The binder covers a stretch of helices and loops near the N-terminus of a SAM-dependent methyltransferase from the PVC group of bacteria, where charged and nonpolar side chains lie close together. All structures and effects on binding here are computed rather than measured, and may be mistaken.

Target: MGHFAAGWLERPEREQEERTSLLLSLLPIAKGDTVADIGAGSGYFTRRLSRMVGDGGRVLATDIQPQMLQILQDRLQAEGIGNVRSILGTTSDTGLEPESVDLILLVDVYHEFDLPWEMARSMRNALRPGGRVALVEYRANDPLVPIKPLHTMTAEQSRLEFEAAGFRLDSEVVGELPWQRLQLFARDDDSVR

Starting binder, with two helices and 63 residues: RTKEEQLETLKELKEDNEEELEEEREKHKGEPDEGEFDFEIDVMERIVEKNYEESKETIRRMQ

Computed backbone of the complex, before any changes:
């Protein structure tokens, strides 16, 4: 949150600082998939996910604030993006329909959930068989990460919380990203192959 | 996903970032600080290219 960075620099600065193109390239997304962007905000990831899934796929952008979804819709309309649907969620419910999505993406939002267990259960119910949750958070207890500890999360905490909600950790990317980790969780009752 | 698919996605994302930077450049044409924005966009373009090359290498090394 830079004091001189007007809103226009935020998008390029994220690529520079977080290597978001690398992050997105590692996600298990195919053309035609349905992908949810939880806590979509201004749509930085929503817009990129929309292109990754292609015209035959779609993105479900969720937020608990109607005003954020309005800002997102205005931006998407201005860019001519037609494969995104906004969904109003709550603090305990993503708003996603059962077994409706192939991937759920959480970037820097899970650590702020008031009701993380309820949200994780809602996410699990929304995943199709074989679907995944991609959890991205800043690494806690890493002296190289220049983020306040309150906005970081340990890998162990997220793993234990998702496991309690019915997930298993499928894979993890840590050292390849500058400040964050990527954890991919599968439903714990999906086949391990 | 195969590494080839990841690399293809990475290239598409790089191109998307380049398009976004050009759109920002166009939005600021004629504004009082156009020159400063042009310089910053040029810097960001070089970073996008550098990151792309490094990310290709990272993907190739990953198991």
């Amino acid at each position: 949150m830079g004091h001189f960075a007007a809103g226009w620099l935020e998008r390029p600065e994220r690529e520079q600082e977080e290597r978001t193109s690398l992050l997105l390239s590692l996600l298990p997304i195919a053309k035609g998939d349905t992908v949810a962007d939880i806590g979509a905000g201004s749509g930085y990831f929503t817009r990129r996910l929309s292109r990754m899934v292609g015209d035959g796929g779609r993105v479900l952008a969720t937020d608990i604030q109607p005003q954020m979804l309005q800002i997102l819709q205005d931006r998407l309309q201005a860019e001519g993006i037609g494969n995104v649907r906004s969904i109003l969620g709550t603090t305990s419910d993503t708003g996603l329909e059962p077994e409706s999505v192939d991937l759920i993406l959480l970037v820097d939002v899970y650590h702020e959930f008031d009701l993380p267990w309820e949200m994780a259960r809602s996410m699990r119910n929304a995943l199709r068989p074989g679907g995944r949750v991609a959890l991205v958070e800043y690494r806690a207890n890493d002296p190289l990460v220049p983020i306040k500890p309150l906005h970081t999360m340990t890998a162990e905490q997220s793993r234990l919380e998702f496991e309690a909600a019915g997930f298993r950790l499928d894979s993890e990317v840590v050292g390849e990203l500058p400040w964050q980790r990527l954890q991919l969780f599968a439903r714990d009752d999906d086949s391990v192959r | 996903r195969t590494k080839e698919e990841q690399l293809e996605t990475l290239k598409e994302l790089k191109e998307d970032n380049e398009e976004e930077l050009e759109e920002e450049r166009e939005k600021h044409k004629g504004e009082p600080d156009e020159g400063e924005f042009d310089f910053e966009i040029d810097v960001m373009e070089r970073i996008v290219e550098k990151n792309y090359e490094e990310s290709k290498e990272t993907i190739r090394r990953m198991q």

Each trial makes swaps in the current lead, the best binder so far. Swaps carry forward only when the variant takes the lead.

Q: Binder E54, in the second helix, forms a salt bridge with target R19. What happens to binding with E54D?

A: Predicted binding stays put, and so does the current lead. The shorter aspartate hardly reaches R19, suggesting that the bridge is dispensable.

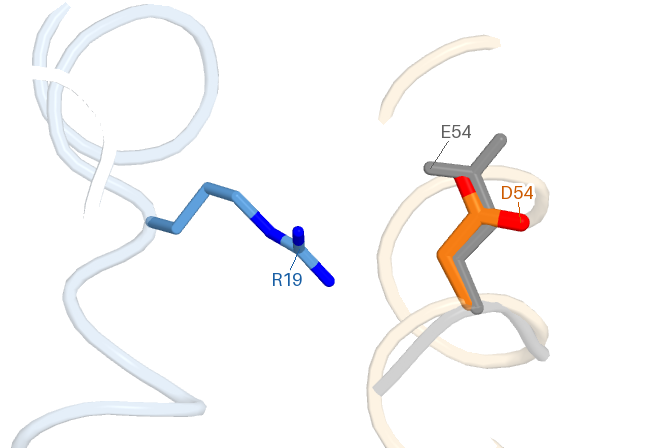
E54D beside target R19, with the old side chain gray, the new one orange and target residues blue. Only one of the repeated predictions is pictured each time, with dashes for its possible hydrogen bonds; a bond that most other predictions lack is treated as absent in the text.

Q: Binder L10, in the first helix, rests against target S21 and S25. Does the L10I variant lose affinity?

A: Yes, predicted affinity falls sharply, and no reliable bound arrangement emerges. Isoleucine branches nearer the backbone, which may suit neither the helix nor the fit against the serines.

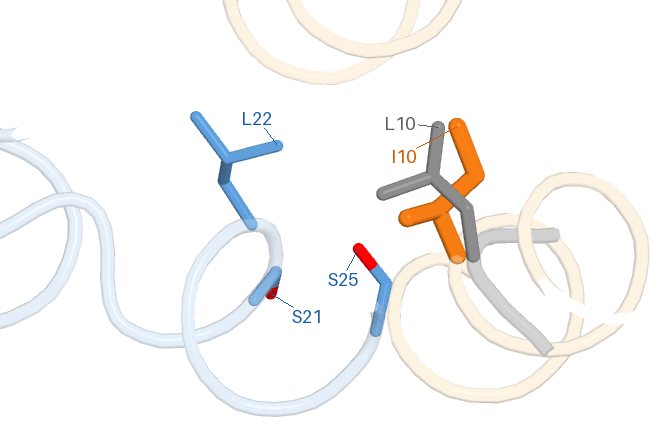
L10I with target S21, L22 and S25.

Q: Binder E12, in the first helix, pairs with target K31. How would you characterise the effect of E12A?

A: Neutral: modelled binding is essentially unaltered, and the swap is not kept. Alanine makes no lasting contact, so this salt bridge probably contributes little.

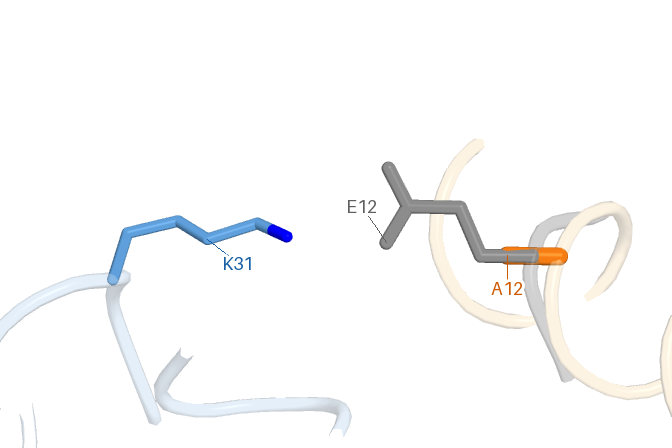
E12A with target K31.

Q: Binder E19, in the first helix, grazes target R51, while I47, in the second, lies against target Q16. Do E19A and I47Q together weaken the interaction?

A: No, it is predicted to tighten, and this variant becomes the current lead. A19 makes no steady contact, Q47 still meets Q16, and binder N51 loses a hydrogen bond to the backbone of target E15. Glutamine may suit its polar neighbour, and alanine favours helices, but neither swap can be credited alone.

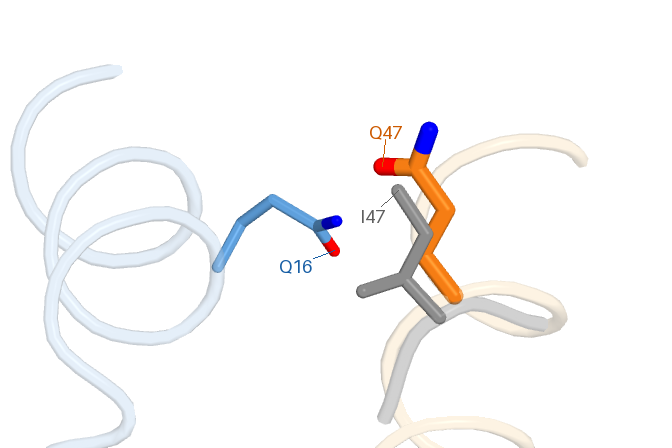
I47Q with target Q16.

Q: Binder L10 sits against target S21 and S25, and M62, in the C-terminal tail, against target L26, V173 and E176. Would L10A with M62Y help or hurt?

A: Hurt, according to the prediction. A10 only brushes S25. Y62 hydrogen-bonds to the backbone of target E172 and keeps V173 and E176, but leaves L26. Binder S55 and I59 also lose target L22. Thinner nonpolar packing is a plausible cause, though either swap could be responsible.

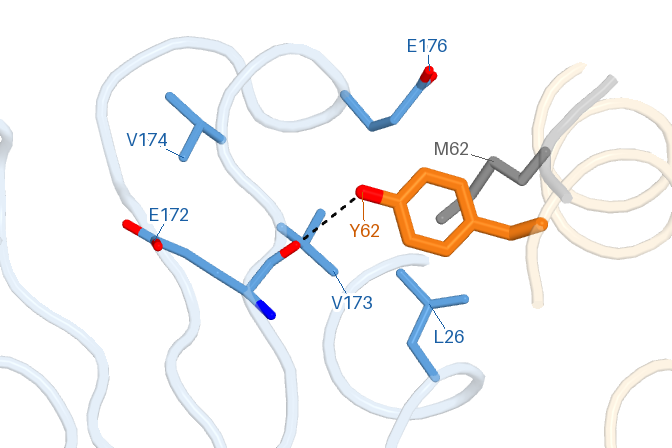
M62Y with target L26, E172, V173 and E176.

Q: In the binder's second helix, E40 skims target M1 and F4, and M44 nestles against target W8, L9 and P12. Should E40K with M44R be avoided?

A: Yes, predicted binding drops steeply. K40 has no stable contact, R44 keeps only P12, and binder F37 and I41 come away from W8. This hydrophobic patch probably accommodates the pair of positive charges poorly.

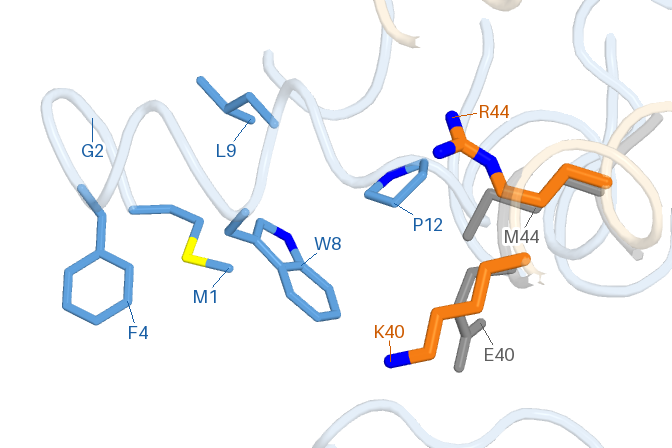
E40K and M44R with target M1, F4, W8, L9 and P12.

Q: Binder Q6, early in the first helix, just reaches target S25 and L26. What happens to binding with Q6F?

A: Predicted binding decreases greatly, and the binder cannot be placed with confidence. The rigid ring may crowd this spot, though there are no dependable contacts to confirm that.

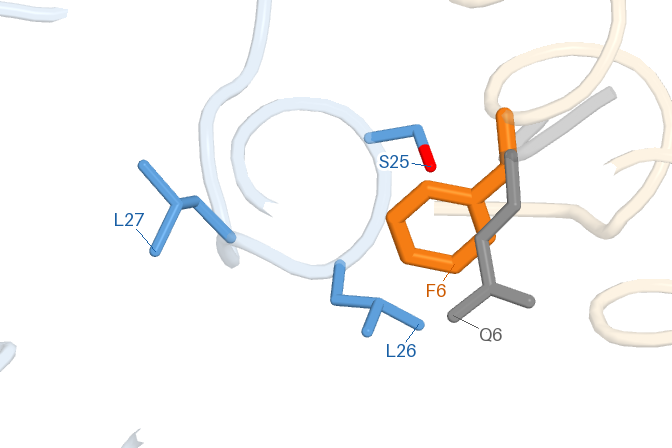
Q6F with target S25, L26 and L27.

Q: Binder E54 still forms its salt bridge with target R19. Does the E54K variant lose affinity?

A: Yes, affinity is predicted to fall. Lysine scarcely touches R19, although binder E24 gains a hydrogen bond to target W8. Since aspartate gave up the bridge harmlessly, repulsion between positive charges is the likelier cause.

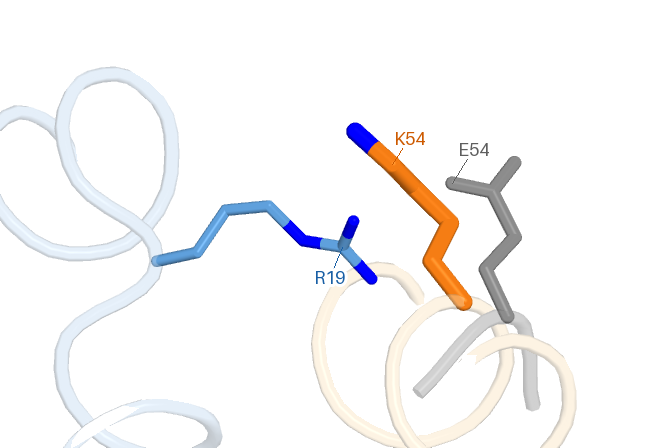
E54K with target R19.

Q: In the binder's first helix, E12 pairs with target K31 and E20 with target R48. How would you characterise E12H with E20R?

A: Strongly unfavourable: predicted binding suffers, and no trustworthy complex forms. An arginine at position 20 would face several target arginines, making repulsion plausible, but the histidine may also contribute.

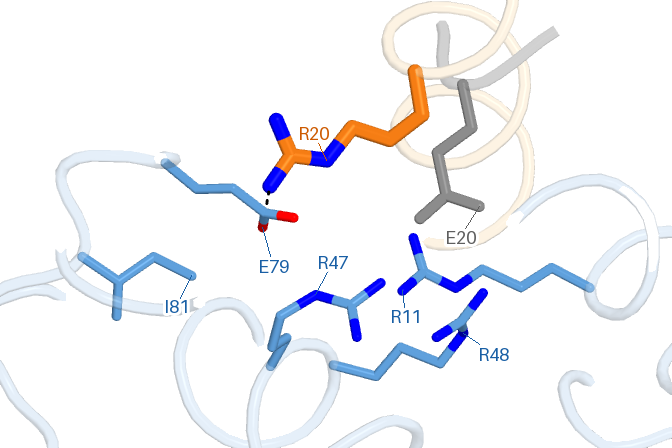
E20R with target R11, R47, R48 and E79.

Q: Does E54R, another replacement for the binder glutamate paired with target R19, weaken the interaction?

A: Yes, it is predicted to weaken severely, leaving the binder's placement uncertain. With aspartate tolerated and both lysine and arginine penalised, positive charge seems unwelcome beside R19.

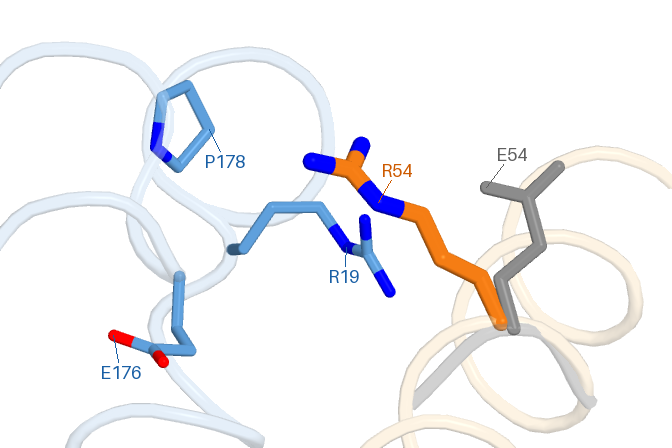
E54R, overlaid on the earlier design's pose, with target R19, E176 and P178.

Q: Binder S55, in the second helix, hydrogen-bonds to target R19 and touches target L22. Would S55N help or hurt?

A: It is predicted to help, and the variant becomes the current lead. Asparagine keeps both contacts. Binder R1 gains a hydrogen bond to the backbone of target I29, and binder E24 meets target F4, while polar links to target S21, R48 and R51 disappear. The larger amide may seat the binder differently, but the contacts do not clearly explain the gain.

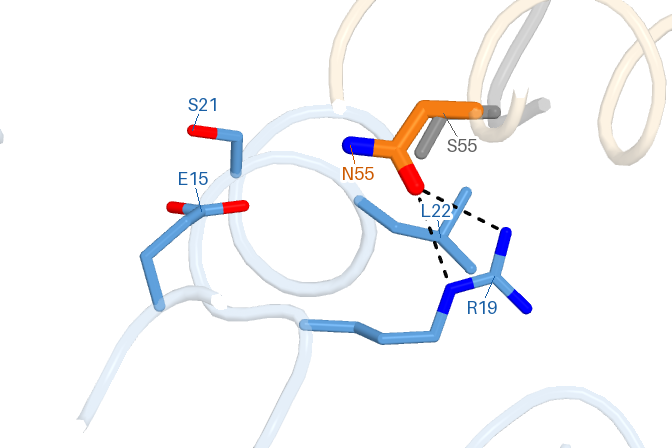
S55N with target E15, R19, S21 and L22.

Q: Binder R1, ahead of the first helix, hydrogen-bonds to the backbone of target S25, L27 and I29 and lies along L27 and P28. Should R1M be avoided?

A: Not necessarily; it is predicted to be neutral, so the current lead stands. Methionine retains only P28, suggesting that those hydrogen bonds add little.

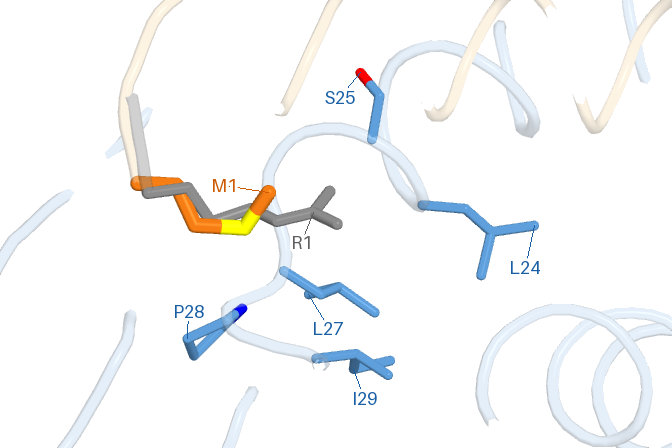
R1M with target S25, L27, P28 and I29.

Q: R1K keeps a positive charge on the binder residue that grips the target backbone around L27. What happens to binding?

A: Predicted binding stays about level, and R1 remains. Lysine holds no steady contact, while binder E20 gains a salt bridge with target R11. A mobile chain end may have little to lose.

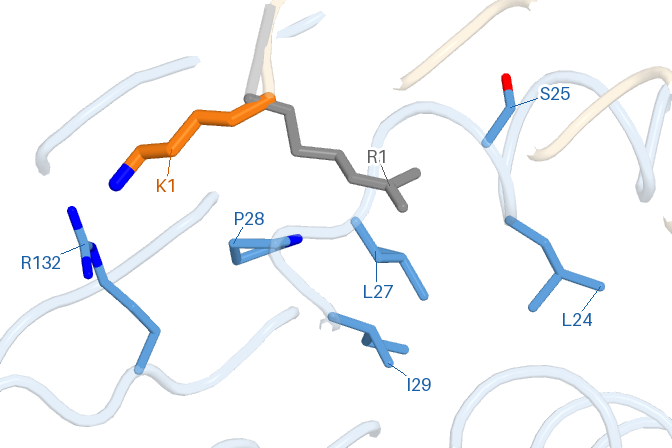
R1K with target S25, L27, P28 and I29.

Q: In the binder's first helix, E12 pairs with target K31, and L21 leans on target W8. Does the variant with E12R and L21K lose affinity?

A: Yes, the predicted loss is large, with no convincing binding position. Arginine could repel K31, and lysine could spoil the packing against W8 or within the binder. The trial cannot separate these effects.

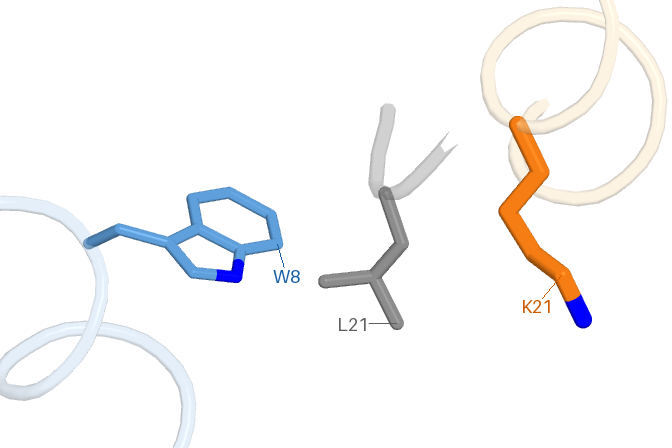
L21K, overlaid on the earlier design's pose, with target W8.

Q: How would you characterise R1N, which shortens the binder side chain contacting target S25, L27, P28 and I29?

A: Neutral: computed binding barely moves, and the current lead is unchanged. Asparagine keeps only a hydrogen bond to the L27 backbone, again suggesting a tolerant position.

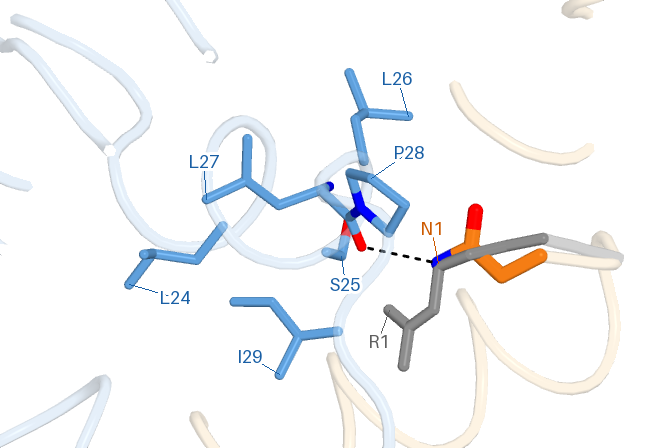
R1N with target S25, L27, P28 and I29.

Q: In the binder's second helix, E36 brushes target M1, while N55 hydrogen-bonds to target R19 and touches L22. Do E36K and N55S weaken the interaction?

A: Yes, greatly, in the prediction. K36 makes no lasting contact, and serine keeps R19 and L22, but the binder's links to target I29 and F4 vanish as some earlier polar contacts return. Undoing S55N probably explains part of the loss, and the lysine may add to it.

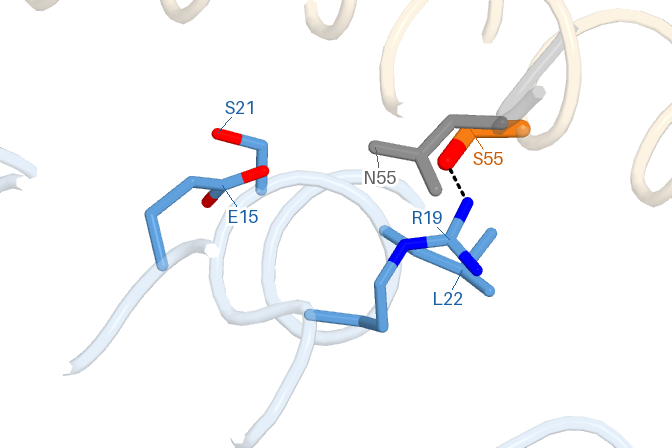
N55S with target E15, R19, S21 and L22.

Q: Binder E20 now touches target W8 and forms salt bridges with target R47 and R51. Would E20M help or hurt?

A: Help, by the prediction, making this the current lead. Methionine packs against W8, L9 and R47. Binder L21 also reaches L9, and binder D16 pairs with R47, although binder E23 comes near the like-charged target E79. Covering the nonpolar patch apparently outweighs the lost bridges.

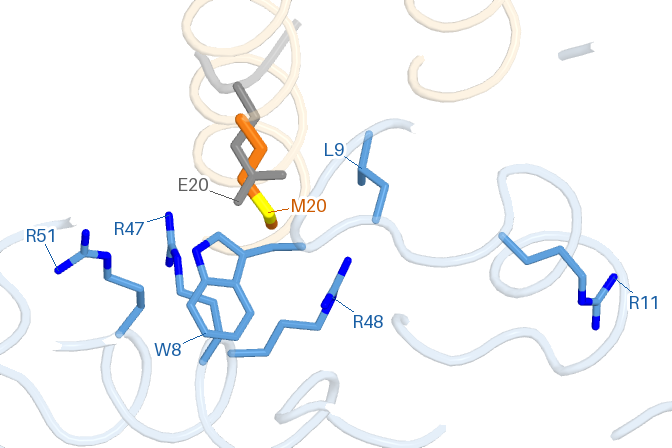
E20M with target W8, L9, R47 and R51.

Q: With M20 in place, binder R1 still contacts target S25, L27, P28 and I29. Should R1M be avoided here?

A: Not necessarily; predicted binding is again about the same, and the swap is not kept. Methionine touches only P28, while binder Q47 gains a hydrogen bond to target Q16. The arginine still appears optional.

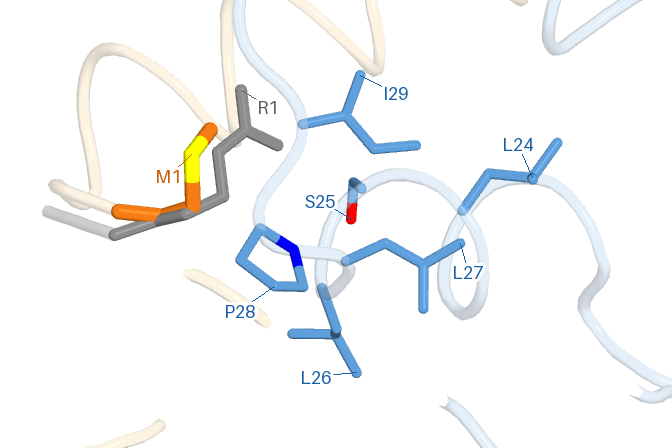
R1M in the M20 design, with target S25, L27, P28 and I29.

The best design overall carries E19A, E20M, I47Q and S55N. It has a confidently modelled interface and is predicted to bind far better than the starting binder.

Final binder: RTKEEQLETLKELKEDNEAMLEEEREKHKGEPDEGEFDFEIDVMERQVEKNYEENKETIRRMQ

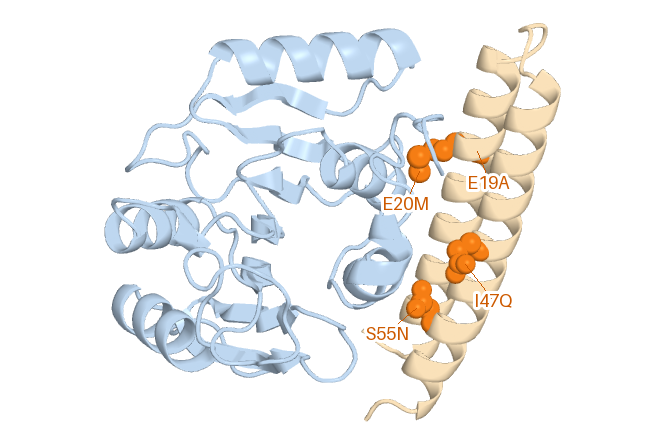
The final complex, with the target pale blue, the binder pale orange and the changed side chains as orange spheres.

The predictions favour nonpolar cover for two target regions. Around target W8, L9 and P12, they favour methionine at binder position 20, supported by L21 and M44, with F37 against target F4. Along target S21 to L26, the contacts come from binder T9, L10, L13, T58, I59 and M62. Leucine is preferred to isoleucine at position 10, though most of these residues were never varied alone.

Beside target R19, the predictions favour asparagine over serine at binder position 55 and an acid at 54. A19 and Q47 are supported only as a pair. The hydrogen bonds of binder R1 and the salt bridge of binder E12 appear expendable.

The swaps to avoid are lysine or arginine at position 54, phenylalanine at 6 and isoleucine at 10. Positive charges at binder positions 12, 20, 21, 36, 40 and 44 are also suspect, though each was tried only alongside another swap.